Student: How does the starting design, an 83-residue minibinder, sit on its target, a DUF6884 domain-containing protein?

Target: MLRKRIALVTACGNKKEETPQKAWKLYKSARVRHLYRRSKELNLPFFIISAKYGLISADEVIEPYNAVMTDEKCEELKEKILSKLKDFDVIIYYRGGARKTYLDCISEVAKELGKELIVFGYGNMGDIGKLADILEEYGER

Starting design: SEFYRRMEEVLRRHGIDPAVADDFMRKLRAIMAKGLSYEDLDDELYEALVAAAKANGVSPKEFDAMLSEIGEALREHMRRLSQ

Folding the sequences together gives this model.
């Protein structure tokens, strides 16, 4: 059977550490750290949508910054985000309590690429446990 | 209070050793006393739970179940405080 290429995505956090470091550690966000831990257990590529850098790997070293997603910033970053997502068939997005503008941005890019977008995380962080079940539905870990 | 009793019950039901649970509860009380925003509370509470789970060898599936139960208890508690 064809194996779907799946990317896990979430929004960046507002609060950041003060020095450059891997994106998953830069954000003072339990959401980001917990998704990172589960992504490693599931061997799932994990990206963070940033209002400055576009879509970045959770393991990429980046500098701290102060920006939040807007429709205008999404448009400025669109080509970078498209470039990162074009190689995936399915995008799994964990929303949590992040600003809706991040979801709006990823939704518009997924639509433009014709990629499947699965959104979850409507409750609390315990919902991250559903990630394994979502992957089983697509014949992936 | 009902909130703290509920938190203790969650830890007990998931097999957290009494000594580890006592340590978590001390951290929880300190965190709640800070008057943090919900987001900052959530962040600190998560790290405290990670520490407790590591001390007890809790499986990922069981950890996420604990997160769900604790998250609901916290949300309910914060709702009551806003009344």
């Amino acid at each position: 059977m064809l194996r779907k290429r799946i990317a896990l995505v979430t929004a960046c956090g507002n609060k950041k550490e003060e020095t450059p470091q891997k994106a998953w550690k830069l954000y003072k966000s339990a959401r980001v750290r917990h998704l990172y831990r589960r992504s490693k257990e599931l061997n799932l590529p994990f990206f963070i949508i940033s209002a400055k850098y576009g879509l970045i790997s959770a393991d990429e070293v980046i500098e701290p910054y102060n920006a939040v997603m807007t429709d205008e910033k999404c448009e400025e970053l669109k080509e970078k985000i498209l470039s990162k997502l074009k190689d995936f068939d399915v995008i799994i997005y964990y929303r949590g309590g992040a600003r809706k503008t991040y979801l709006d941005c990823i939704s518009e890019v997924a639509k433009e690429l014709g990629k499947e977008l699965i959104v979850f995380g409507y409750g609390n962080m315990g919902d991250i446990g559903k990630l394994a079940d979502i992957l089983e539905e697509y014949g992936e870990r | 209070s009902e909130f703290y009793r509920r938190m203790e019950e969650v830890l007990r039901r998931h097999g957290i050793d009494p000594a580890v649970a006592d340590d978590f509860m001390r951290k929880l009380r300190a965190i709640m006393a800070k008057g943090l925003s919900y987001e900052d509370l959530d962040d600190e509470l998560y790290e405290a739970l990670v520490a407790a789970a590591k001390a007890n060898g809790v499986s990922p599936k069981e950890f996420d179940a604990m997160l769900s139960e604790i998250g609901e208890a916290l949300r309910e508690h914060m709702r009551r405080l806003s009344q």

Tutor: Every structure and outcome here is computed, and no binding has been measured. The binder lays helices 3 and 4 against the target. Its Y46, F63 and L67 gather around the target's H34, while its D40, D43, E47 and D64 form salt bridges with the target's K15, R33 and R38.

Student: Each step makes swaps in the parent sequence, the best binder so far. What does E47W do?

Tutor: E47, on helix 3, pairs with the target's R33. The variant is inferior by the score, so the parent stays. Tryptophan packs against R33 but cannot balance its charge, which probably explains the loss. The binder's D43 and L67 also lose contacts with the target's A30 and H34, respectively.

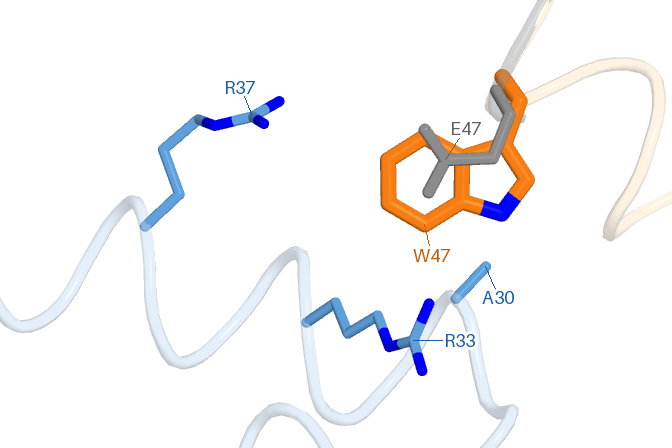
E47W near the target's A30, R33 and R37, with the old side chain gray, the new one orange and target residues blue. Here and below, any dashes link polar atoms that lie close in one sampled model; some don't hold up in repeat predictions, and the text doesn't count them.

Student: What about F63M with E72P?

Tutor: Both are on helix 4, where F63 rests against the target's H34 and E72 grazes its N124. By the score, the pair is far inferior, and no reliable placement is predicted. Proline may disrupt the helix, and methionine lacks a flat ring to lay against histidine, but the effects can't be separated.

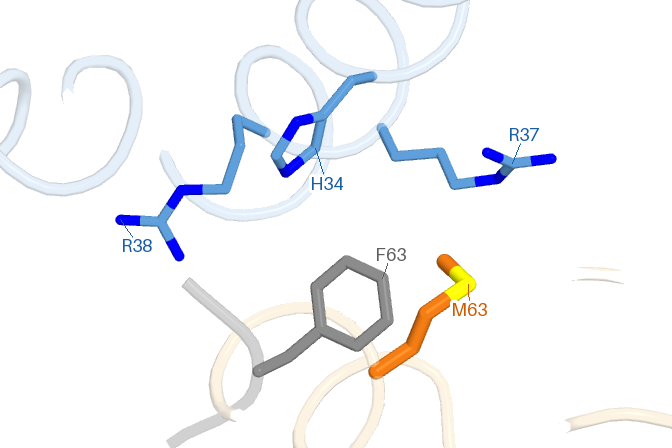
F63M beside the target's H34, R37 and R38.

Student: And D43E, V50N, F63Y and R75Y together?

Tutor: D43 hydrogen-bonds to the target's A30 backbone and pairs with its R33. F63 meets the target's H34, V50 brushes its R37, and R75 skims its G123 and N124. This combination is far inferior by the score. Without a trustworthy model of the complex, I can't single out a cause.

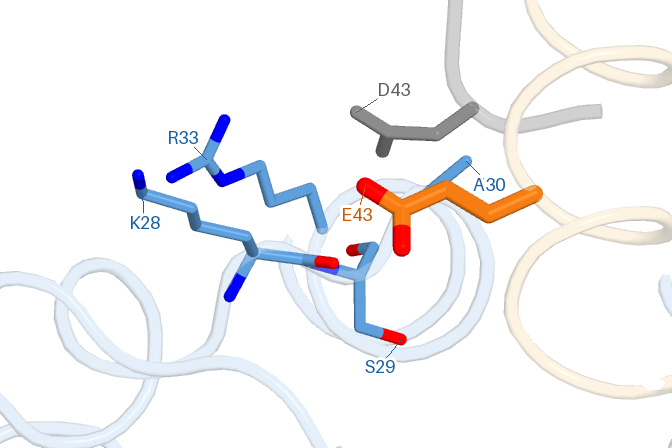
D43E beside the target's K28, S29, A30 and R33.

Student: Suppose we take D43Q, P60Q, L67H and R75H?

Tutor: Besides D43 and R75, this changes P60, which touches the target's E41 and bonds through its backbone to the target's R38, and L67, which lies against the target's H34 and M125. The score rates it far inferior, with no dependable docking. A polar histidine may suit leucine's greasy site poorly, though any of the swaps could contribute.

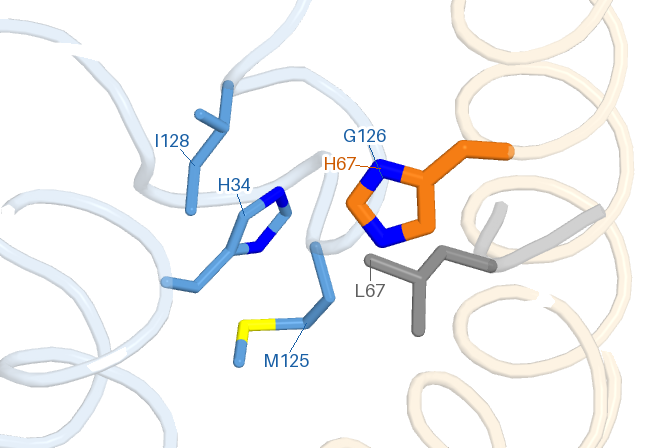
L67H among the target's H34, M125, G126 and I128.

Student: How does R75A fare alone?

Tutor: R75, on helix 4, only just reaches the target's G123 and N124. The swap is superior by the score and enters the parent sequence. Alanine makes no lasting target contact, while the binder's E47 now also packs against the target's R33. Perhaps it helps to remove a long, positive side chain near a target face rich in positive charge, and alanine also favors helices.

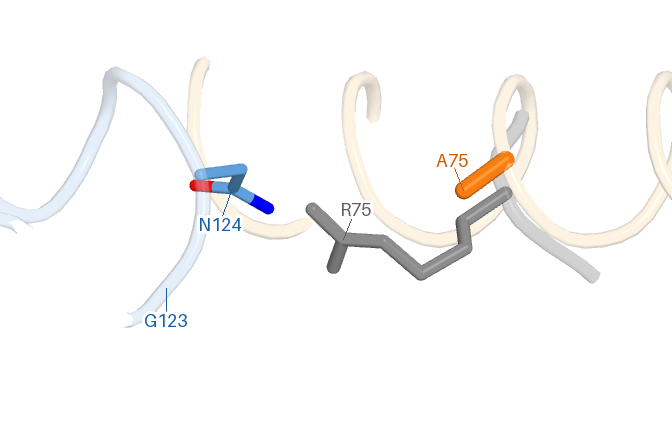
R75A near the target's G123 and N124.

Student: What happens with E39D, Y46W, F63L and S68D?

Tutor: Y46 spans the target's A30, H34, R37 and M125, hydrogen-bonding to H34 and R37. F63 adjoins that histidine, S68 has a backbone hydrogen bond with the target's N124, and E39 grazes its N14 and K28. The result is far inferior by the score and has no credible binding position. Reshaping both rings around the histidine is a plausible cause, though not an isolated one.

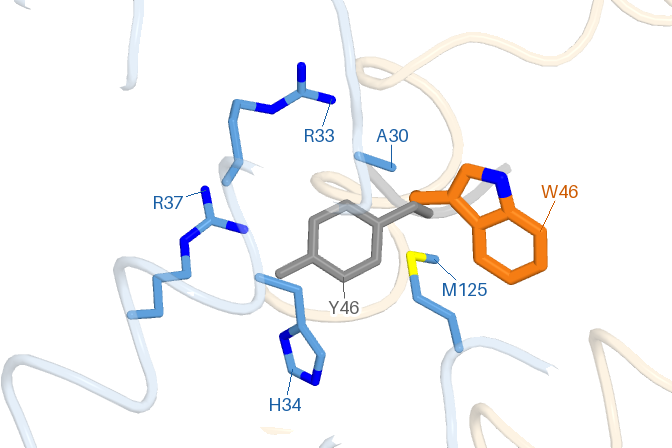
Y46W, laid onto the earlier design's pose, with the target's A30, R33, H34, R37 and M125.

Student: And just D43N and F63Y?

Tutor: D43 holds the target's A30 backbone and R33, and F63 its H34. Against the parent this is far inferior by the score, and the placement is uncertain. One swap removes a charge and the other adds a hydroxyl, so small chemical changes may add up.

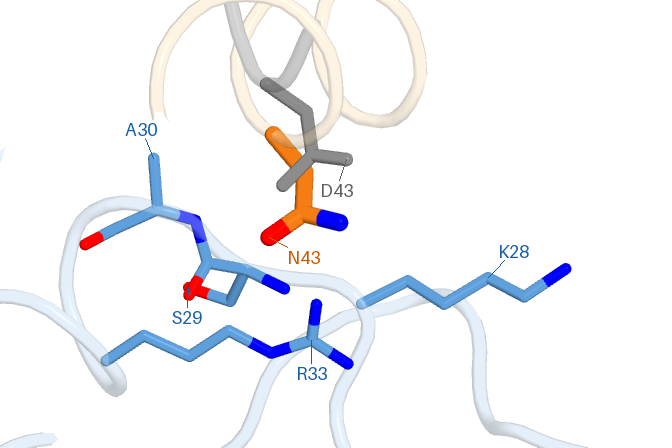
D43N with the target's K28, S29, A30 and R33.

Student: What comes of D40F with F63I?

Tutor: D40, on helix 3, forms a salt bridge with the target's K15, and F63 leans on its H34. The score puts this far below the parent. The binder docks differently, with F40 against the target's N14 and I63 making no stable contact. Losing anchors on both helices probably allows the shift.

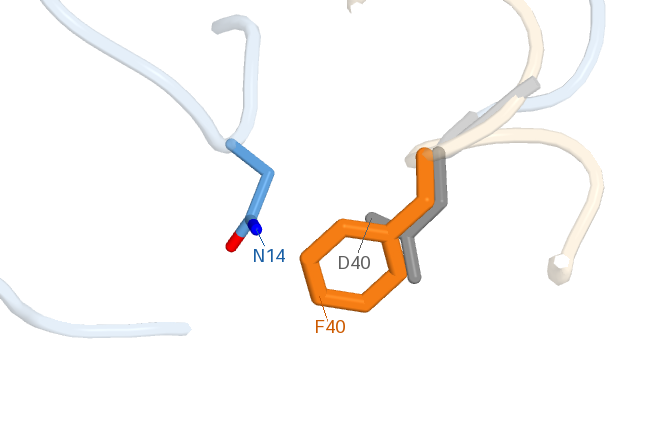
D40F near the target's N14, with the old binder laid onto the new pose.

Student: How about S37D and D43R?

Tutor: S37, in a loop, brushes the target's K15, while D43 engages its A30 and R33. This pair is superior by the score, and both swaps are carried forward. D37 forms a salt bridge with the target's K15, and the binder's E39 packs against that lysine too. R43 lies along the target's K28 and hydrogen-bonds to its backbone, despite the nearby positive charges of K28 and R33. The binder's E47 loses its extra packing. The new salt bridge is an attractive explanation, but neither swap appears alone.

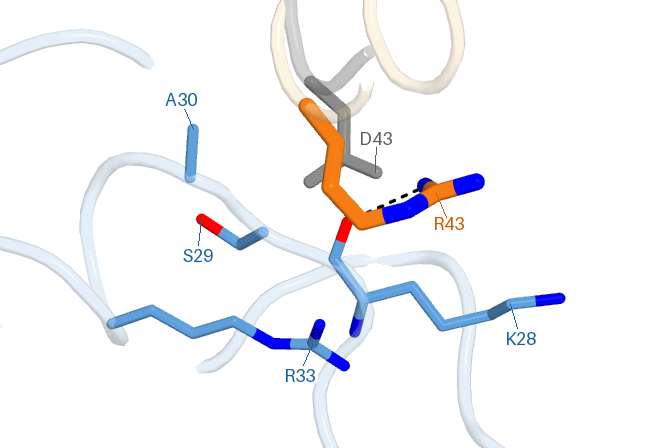
D43R beside the target's K28, S29, A30 and R33.

Student: What does F63Q do on its own?

Tutor: It replaces the ring lying against the target's H34. By the score it is inferior. Glutamine hydrogen-bonds to the target's R38 instead, and the binder's L67 loses contact with the target's G126. A polar bond apparently doesn't repay the lost nonpolar packing.

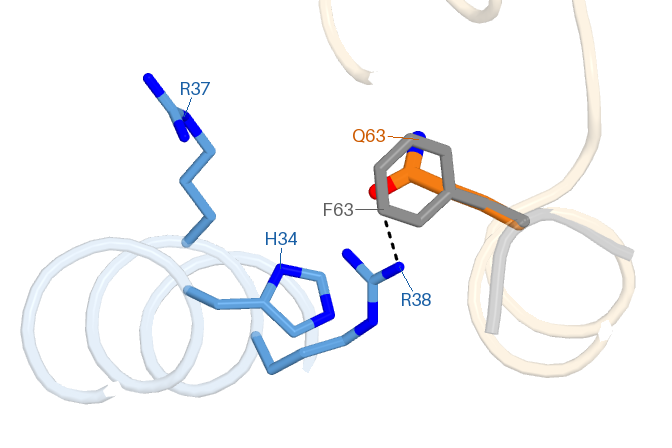
F63Q with the target's H34, R37 and R38.

Student: And V20I with A51V?

Tutor: V20, on helix 2, and A51, on helix 3, have no regular contact with the target. The variant is about level by the score, so the parent stands. The larger side chains don't engage the target either, which may be why little changes.

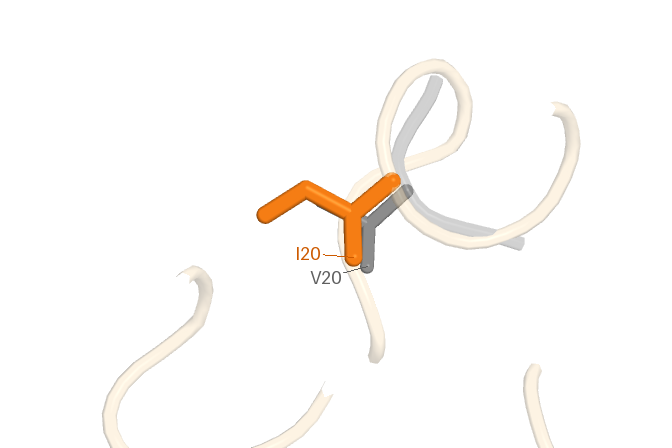
V20I, with no target residue close enough to be drawn.

Student: Where do E39V, R43A, V50Y and P60K lead?

Tutor: E39, R43 and V50 pack against the target's K15, K28 and R37, respectively, and P60's backbone bonds to its R38. The set is far inferior by the score. Yet A43 packs against the target's K28, S29 and R33, Y50 still meets its R37, and K60 gains a salt bridge with its E41. V39 leaves the target's K15 and merely grazes its G97. That loss, or the missing backbone bonds, may matter, but the contacts don't clearly explain so large a drop.

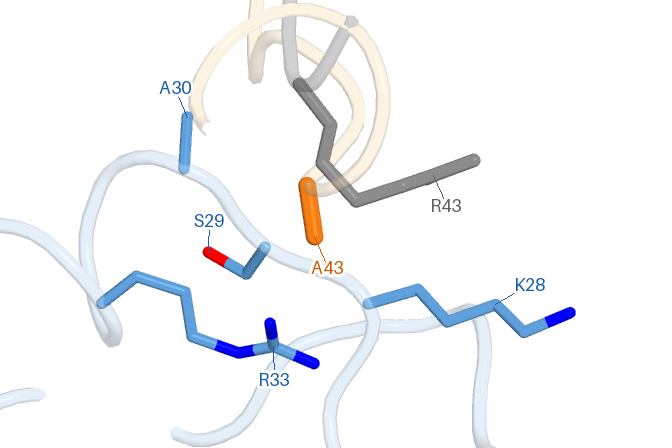
R43A near the target's K28, S29, A30 and R33.

Student: What about R43E and L67R?

Tutor: R43 lies along the target's K28, and L67 nestles against its H34, M125 and G126. The score marks this as far inferior, and no convincing complex emerges. Glutamate should suit its positive neighbors, so I suspect the charged arginine in leucine's nonpolar site, without being able to prove it.

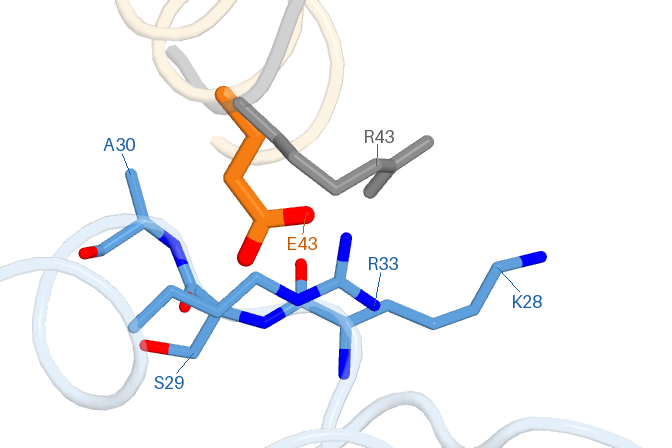
R43E, laid onto the earlier design's pose, with the target's K28, S29, A30 and R33.

Student: And L41A, D42M, L45M and G71T?

Tutor: L41 and L45, on helix 3, make no sustained target contact. D42 skims the target's A30 and M125, and G71, on helix 4, skims its N124. The variant is superior by the score and becomes the parent sequence. M42 packs against the target's M125 and T71 against its N124, to which the binder's S68 gains another hydrogen bond. A41 and M45 stay out of contact. Filling out this edge with uncharged side chains plausibly helps, but the credit belongs to the group.

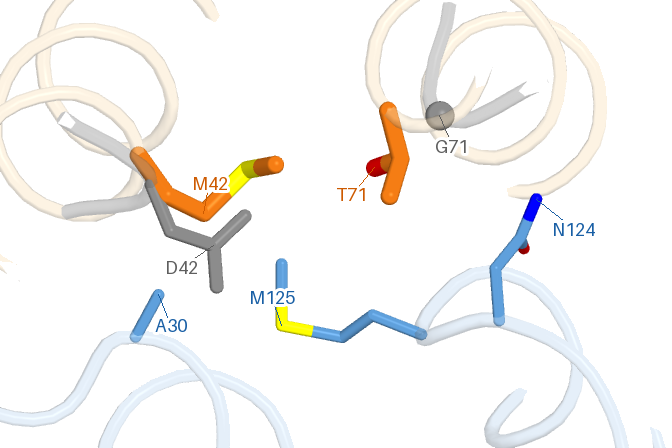
D42M and G71T with the target's A30, N124 and M125.

Student: What is the effect of E39Q with Y46E?

Tutor: E39 touches the target's K15. Y46 covers its A30, H34 and M125, with a hydrogen bond to H34. By the score this falls far below the parent, and the prediction gives no firm placement. Trading a broad ring for a small charged group probably strips out central packing, although E39Q may contribute.

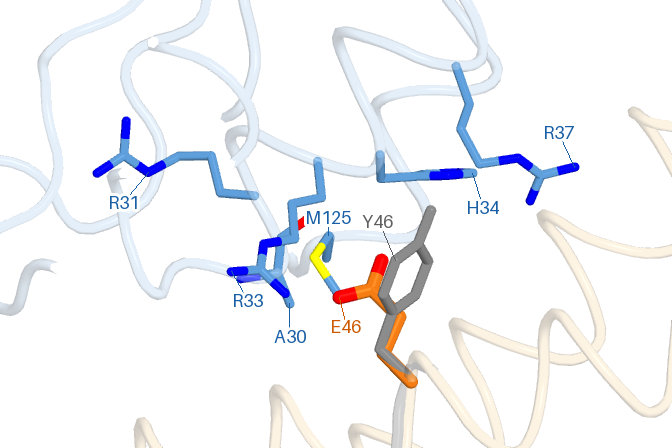
Y46E, laid onto the earlier design's pose, with the target's A30, R31, R33, H34, R37 and M125.

Student: How do E39D, R43E, P60L and T71Q compare?

Tutor: The old residues meet the target's K15, K28, R38 and N124, in that order. The variant is inferior by the score. E43 gains a salt bridge with the target's R33, L60 packs against its R38 and E41, and Q71 hydrogen-bonds to its M125 backbone. However, D39 loses contact, and the binder's Y46, D64 and L67 lose packing on the target's M125, G129 and G126, respectively. Gains at the rim may be costing fit at the center.

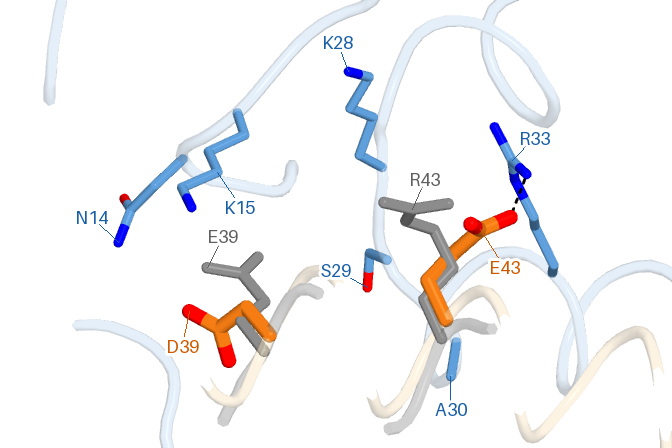
R43E and E39D with the target's N14, K15, K28, S29, A30 and R33.

Student: What about R43A, A53G, T71V and S82N?

Tutor: R43 rests on the target's K28 and T71 on its N124, while A53 and S82 have no steady partner there. The score is about even, and the parent is kept. V71 preserves the packing, A43 only brushes the target's K28 and A30, and the binder's M42 loses its hold on the target's M125. So neither the arginine nor the threonine's hydroxyl seems essential here.

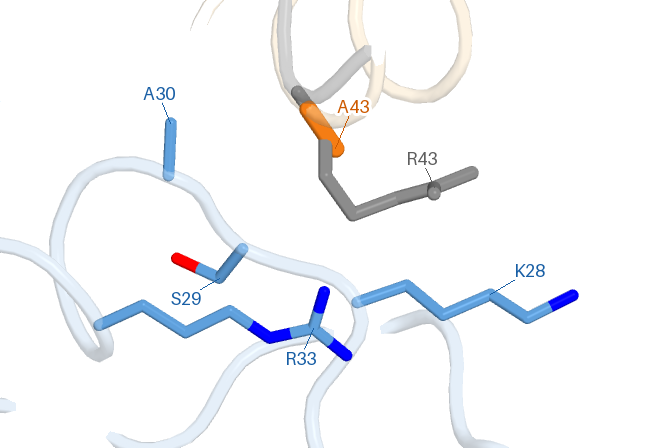
R43A with the target's K28, S29, A30 and R33.

Student: And F63Y by itself?

Tutor: F63 still sits against the target's H34. The swap proves inferior by the score. Tyrosine keeps that packing, so the contacts don't explain the decline. Its hydroxyl may be awkward to accommodate, which would fit glutamine's showing at this position.

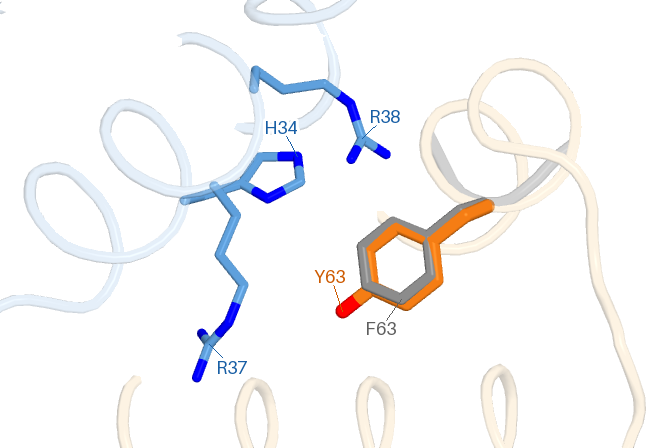
F63Y beside the target's H34, R37 and R38.

Student: What do G15N and N56Q do?

Tutor: The binder's G15, in a loop, and N56, on helix 3, have no persistent target contact. The result is roughly tied by the score, leaving the parent in place. The replacements find no partner either, presumably why they matter so little.

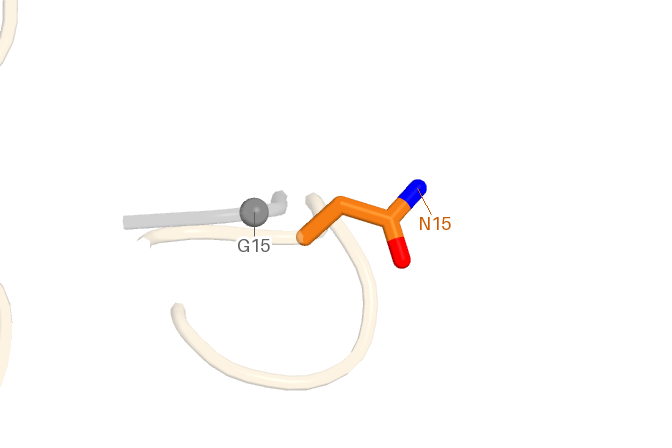
G15N, with no target residue near enough to be drawn.

Student: Which design is best overall, and what does this target want?

Tutor: The best carries S37D, L41A, D42M, D43R, L45M, G71T and R75A. It is far superior to the start by the score, with a confidently predicted interface.

Final design: SEFYRRMEEVLRRHGIDPAVADDFMRKLRAIMAKGLDYEDAMREMYEALVAAAKANGVSPKEFDAMLSEITEALAEHMRRLSQ

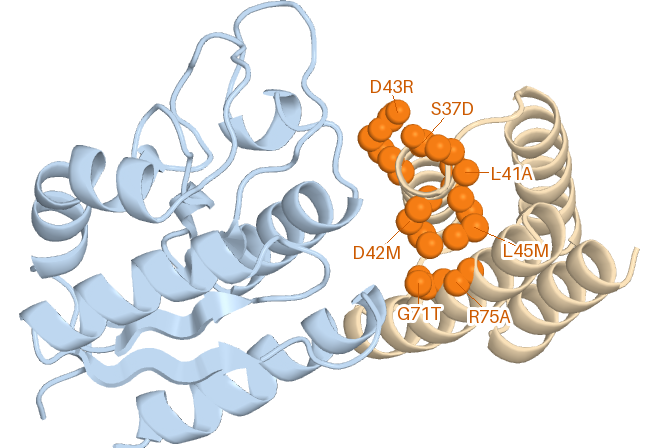
The whole final complex, target pale blue and binder pale orange, with side chains that differ from the start as orange spheres.

Tutor: The predictions favor a core of Y46, F63 and L67 around the target's H34 and M125: a hydrogen-bonding aromatic, a plain phenyl ring and a nonpolar side chain. Every variant that altered one of them was inferior, though only position 63 was changed alone.

Around that core, they favor acidic binder residues facing positive ones: D37 and D40 for the target's K15, E47 for its R33, and D64 for its R38 and H34. The binder's E39 and P60 look worth keeping, on evidence from combined swaps only. Near the target's N124 and M125, they favor M42, S68 and a compact threonine or valine at 71, with alanine at 75. Position 43 appears to accept arginine or alanine.

Avoid polar or charged replacements in the core, bulky rings in place of salt bridges, and probably proline in the middle of helix 4. Added contacts at the rim are not enough for better predicted binding when the central packing slips.